# Mutating a minibinder against a pentapeptide repeat protein

The surface this binder covers is a patch of loops on a pentapeptide repeat-containing protein from an unclassified Microcoleus. Hydrophobic side chains lie among charged ones there, many of them arginines. The binder, 74 residues long, meets the patch with its strands and connecting loops.

Target sequence: MANERHLAVLKEGTAGWNAWRLESPPNCPDLRKALLHQMNLEGANLNCADLREANLFCANLAGANLAGANLVAADLRKANLAGANLAGANLLSVDLREANLAGANLVAANLRIAYLRGSDMQGADLRTANLLGVDMAKVNLSGADLRGAALKTTNLLGANLQQTKLGDANPEGITPQLG

Starting binder sequence: MKYETEVIPFGEKGEFIVRVVVIDDDGKEVNTIHILNMEDGEVKFFDKKNDKIFELKDASDDLKKILEEAKAQQ

All structures and binding outcomes here are computed, not measured. Each design is built on, and compared with, the best one so far, called the reference. Mutations always refer to the binder.

## 1. E6D and F10L

With E6D and F10L, the complex is predicted to weaken sharply. In the starting binder, E6 forms a salt bridge with target R112, and F10 rests on target V72 and L92. The variant has no reliable docked position, so its contacts cannot be read. Both side chains shrink and may fall short of their partners, but their effects cannot be separated. The starting binder remains the reference.

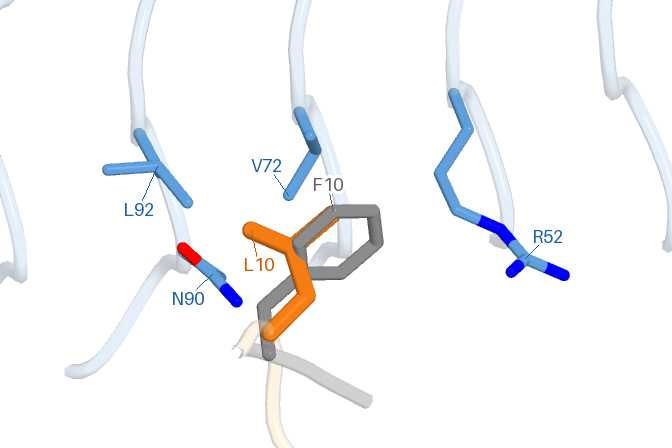
F10L laid onto the starting pose near target R52, V72 and L92, with the old side chain gray, the new one orange and target residues blue. Each close-up shows one of several predicted models, with close polar atoms joined by dashes; the discussion ignores those that don't recur across predictions.

## 2. M38N

According to the prediction, M38N makes the binder better at holding the target. On strand 3, methionine lies against target R52, whereas asparagine hydrogen-bonds to target E53. A small amide plausibly suits this charged area better.

Nearby, binder E39 gains salt bridges with target R32 and R52, while binder E42 loses both its bridge to R32 and its unfavorable proximity to E53. This design becomes the reference.

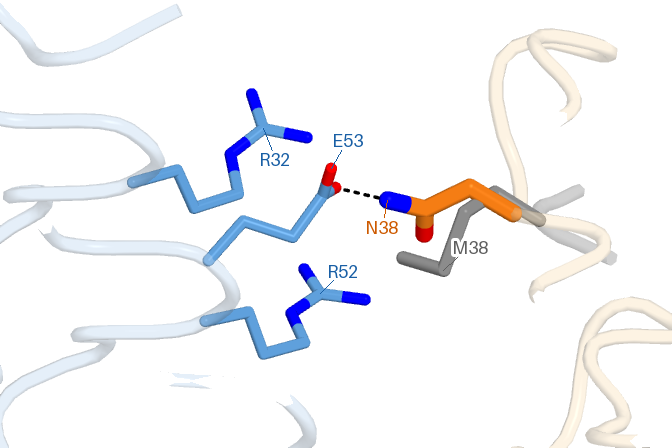
M38N beside target R32, R52 and E53.

## 3. F10Y and K48W

The computed effect of F10Y and K48W is to leave target engagement about the same. Y10 keeps the loop's contacts with target V72 and L92 and adds R52. In another loop, K48 touches target Y115, while the broader W48 also covers D95 and R97. Binder L36 picks up target A73. These extra contacts bring no clear benefit, and neither mutation is kept.

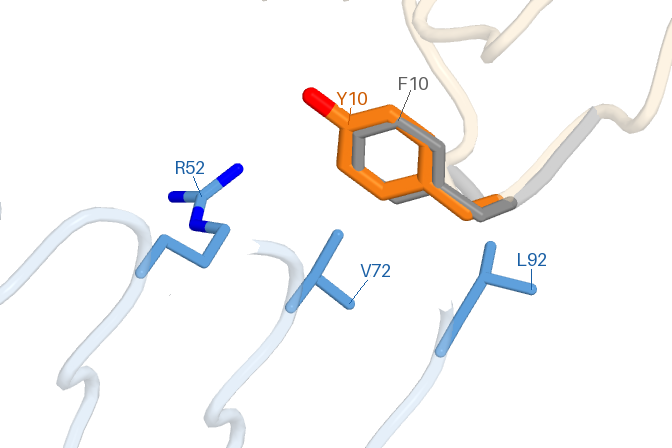
F10Y with target R52, V72 and L92.

## 4. F46K and K48W

For F46K with K48W, the modelled interface is far better than the reference's. W48 again spreads across target D95, R97 and Y115, offering a broad ring for side chains to lie against. On strand 4, position 46 trades phenylalanine's contact with target A73 for a lysine near the like-charged R97. Two salt bridges disappear: binder E39 to target R52, and binder D51 to target R77.

The contacts do not readily explain so large a gain. Since W48 also appears in design 3, K46 or the pairing may matter. Both mutations enter the reference.

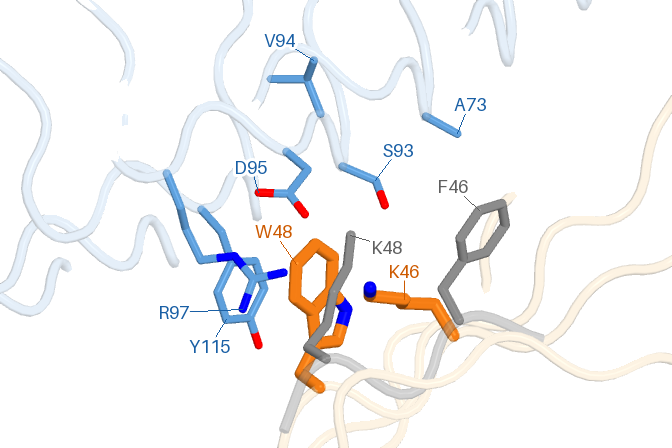
K48W and F46K among target A73, D95, R97 and Y115.

## 5. K46Q

Owing to K46Q, the predicted complex becomes much weaker. Glutamine removes the apparent repulsion with target R97 but finds no lasting contact. Lysine evidently contributes something the contacts miss, perhaps a longer-range attraction to target D95. The reference keeps K46.

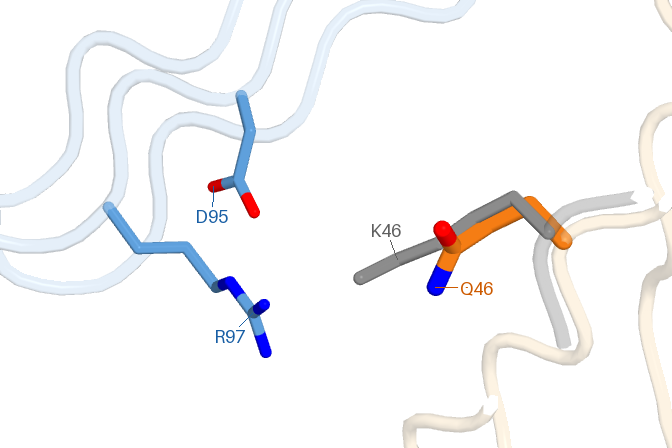
K46Q near target D95 and R97.

## 6. I53T

The prediction for I53T is a binder no better or worse at holding the target. Neither isoleucine nor the smaller, polar threonine makes a persistent target contact from this strand 5 position, which fits the neutral result. The reference is unchanged.

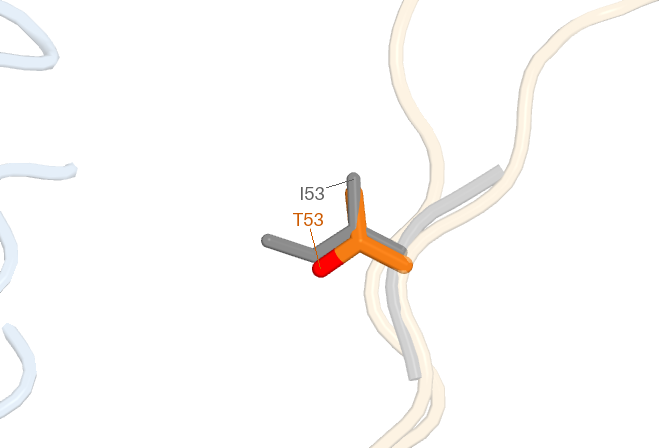
I53T, with no target residue close enough to be drawn.

## 7. I8V and E15K

Together, I8V and E15K reduce predicted target engagement. On strand 1, I8 nestles against target L92, R112 and I113, and the shorter valine loses I113. In the loop at position 15, a salt bridge with target R52 gives way to two neighboring positive charges.

R52 gains a hydrogen bond from binder N38 and a salt bridge from binder E39, apparently too little to compensate. Either mutation could be responsible, and both are dropped.

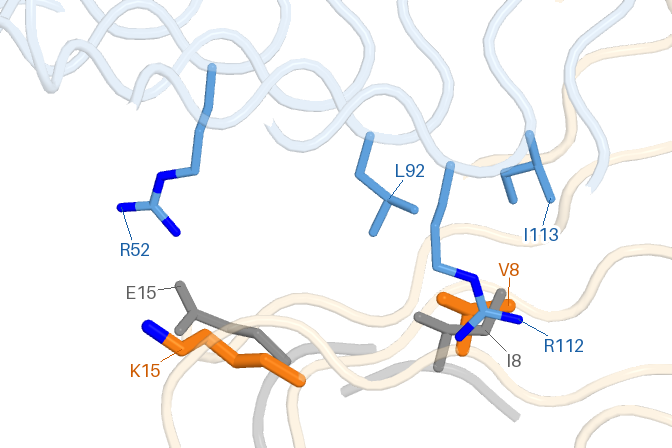
I8V and E15K with target R52, L92, R112 and I113.

## 8. F10Y and I53T

With F10Y and I53T, the interface is expected to improve on the reference. Tyrosine sits on target V72 and L92 as phenylalanine does, and T53 still makes no lasting target contact. Elsewhere, binder E39 regains its salt bridge with target R52, and binder D40 forms one with target K33.

I53T alone is neutral in design 6, which points toward Y10 or the combination. Yet design 3 includes Y10 without a gain, so its value may depend on context. Both mutations are carried forward.

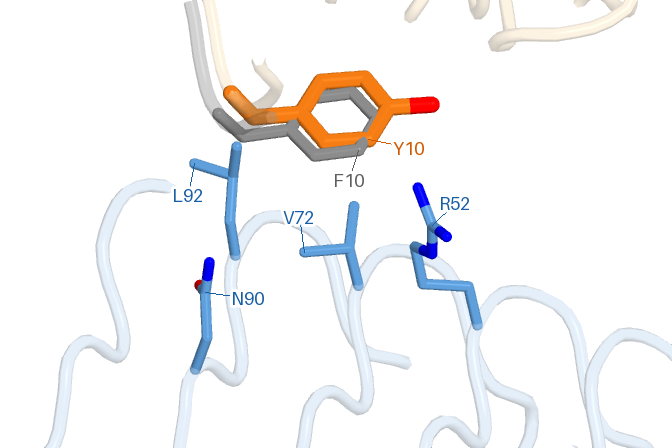
F10Y beside target R52, V72, N90 and L92.

## 9. I8R and K46M

After I8R and K46M, the modelled complex is far weaker, with no dependable binding pose. Arginine would put a positive charge where I8 meets target L92, I113 and the positive R112. Methionine removes the lysine near target R97, whose replacement is also costly in design 5. Both are plausible causes, and the reference stands.

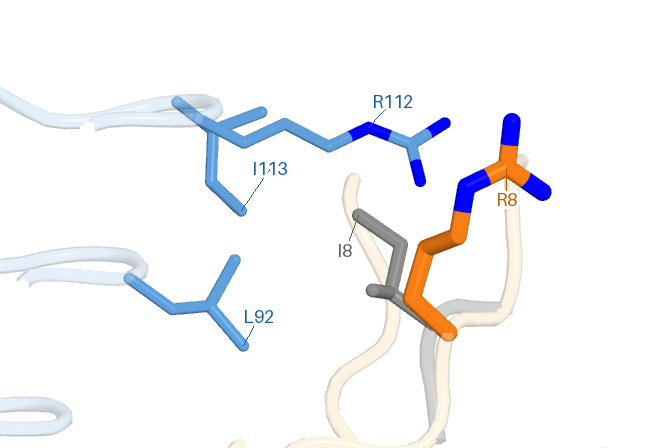
I8R laid onto the reference pose near target L92, R112 and I113.

## 10. E6S

According to the prediction, E6S loosens the binder's hold. Glutamate reaches from strand 1 to pair with target R112, while the short, uncharged serine makes no stable contact. This single mutation supports a useful role for that salt bridge, and E6 stays.

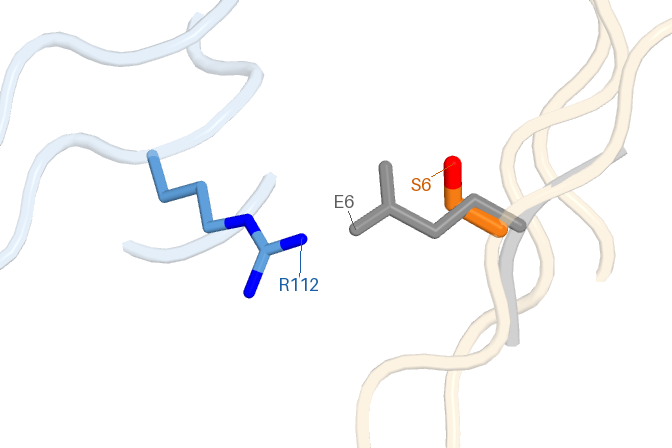
E6S and target R112.

## 11. L36F

The effect of L36F on computed target engagement is a large reduction. Leucine on strand 3 lies against target E53, whereas phenylalanine contacts A73 and S93. Binder H34 also stops packing against S93. The bulkier ring may disturb its neighbor's fit, so added hydrophobic surface need not help. The reference retains L36.

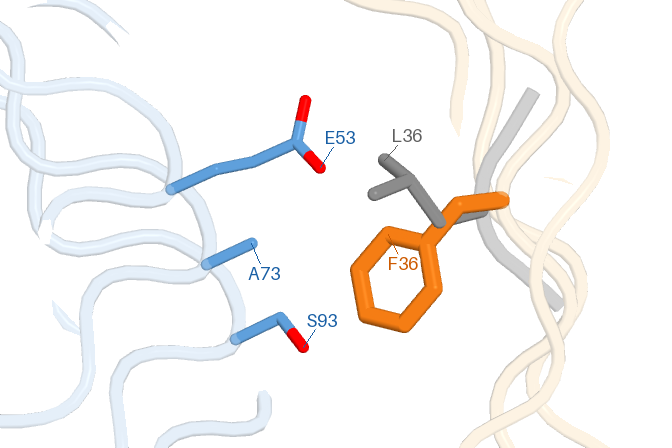
L36F among target E53, A73 and S93.

## 12. I8V and W48Y

For I8V with W48Y, the predicted interface is far worse than the reference's. This time V8 keeps all of isoleucine's partners, and binder I17 gains target I113. Y48 still lies on target D95 and Y115, but no longer packs against R97. It hydrogen-bonds to the backbone of target S93, and through its own backbone to R97. Binder D40 loses its bridge to target K33, and binder K46 is no longer close to R97.

The new hydrogen bonds may be a poor exchange for tryptophan's broad face, although V8 could share the responsibility. Neither mutation is kept.

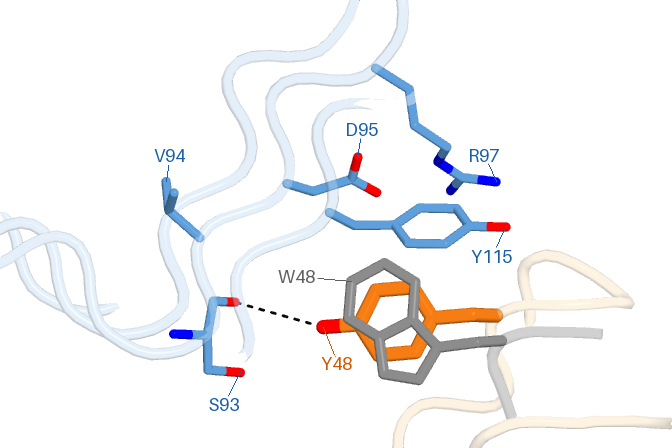
W48Y with target S93, D95, R97 and Y115.

## 13. I8L and Y10F

Owing to I8L and Y10F, the complex is expected to weaken. Leucine, an isomer of isoleucine with a different branch point, keeps only target R112 and loses L92 and I113. F10 preserves the contacts with target V72 and L92. The visible loss is at position 8, but the missing hydroxyl at position 10 may also count. The reference stays as it is.

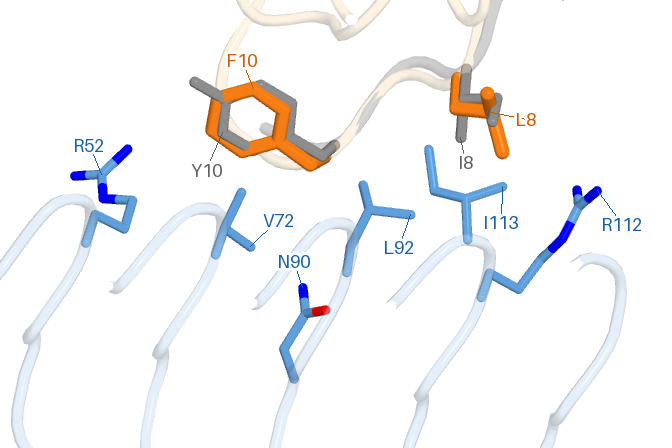
Y10F and I8L with target V72, L92, R112 and I113.

## 14. I17T and K44L

In the prediction, I17T and K44L make the binder much worse at holding the target, and its placement becomes uncertain. In the reference, I17 on strand 2 touches target L92, and K44 on strand 4 pairs with target E53. Threonine offers less hydrophobic surface and leucine cannot form a salt bridge, so either could explain the loss. Both are discarded.

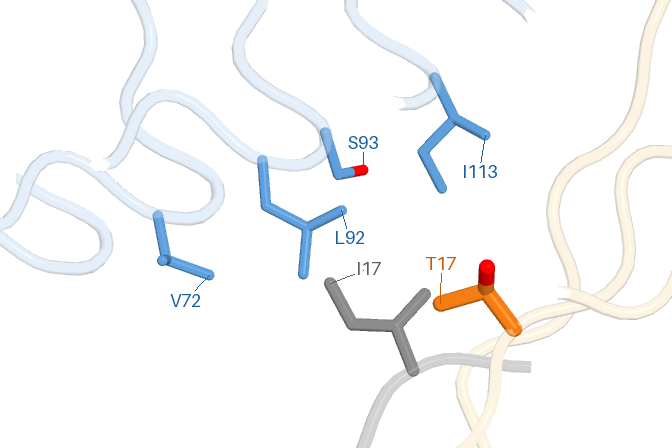
I17T near target V72, L92, S93 and I113.

## 15. Y10R

With Y10R, modelled target engagement falls far below the reference's. Arginine keeps target V72 but loses L92 and brings a positive charge close to target R52. The salt bridges from binder E39 to target R32 and R52, and from binder D40 to target K33, all vanish. Poorer packing and repulsion probably unsettle this side of the interface, and Y10 is retained.

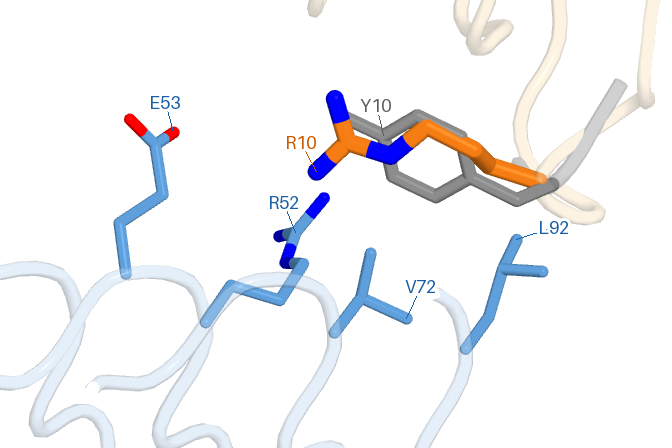
Y10R among target R52, E53, V72 and L92.

## What this target wants from a binder

The best binder overall is design 8, carrying F10Y, M38N, F46K, K48W and I53T. Its interface is confidently modelled and predicted to be far better than the starting one.

Final binder sequence: MKYETEVIPYGEKGEFIVRVVVIDDDGKEVNTIHILNNEDGEVKFKDWKNDKTFELKDASDDLKKILEEAKAQQ

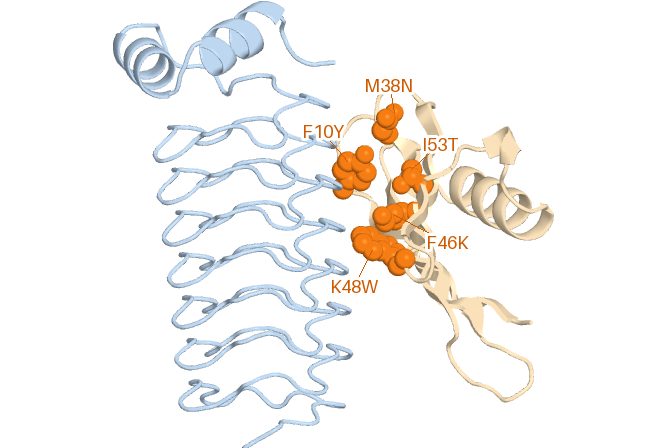
The final complex, with the target pale blue, the binder pale orange and side chains that differ from the start as orange spheres.

The predictions favor close hydrophobic packing around target V72, L92 and I113, supplied by binder I8, I17 and an aromatic ring at position 10, tentatively best as tyrosine. They also favor W48 over target D95, R97 and Y115, together with K46, whose contribution remains unexplained. Binder H34, never mutated, contacts target S93, I113 and Y115.

Around this packing, the favored binder offers acidic side chains to basic ones: its E6 to target R112, E15 to R52, E39 to R32 and R52, and D40 to K33. Target E53 receives a hydrogen bond from binder N38, a salt bridge from K44 and packing from L36.

The predictions argue against arginine at binder position 10, phenylalanine at 36, serine at 6 and glutamine at 46. Replacing I8, E15, I17, K44 or W48 also looks risky, though that evidence comes only from paired mutations.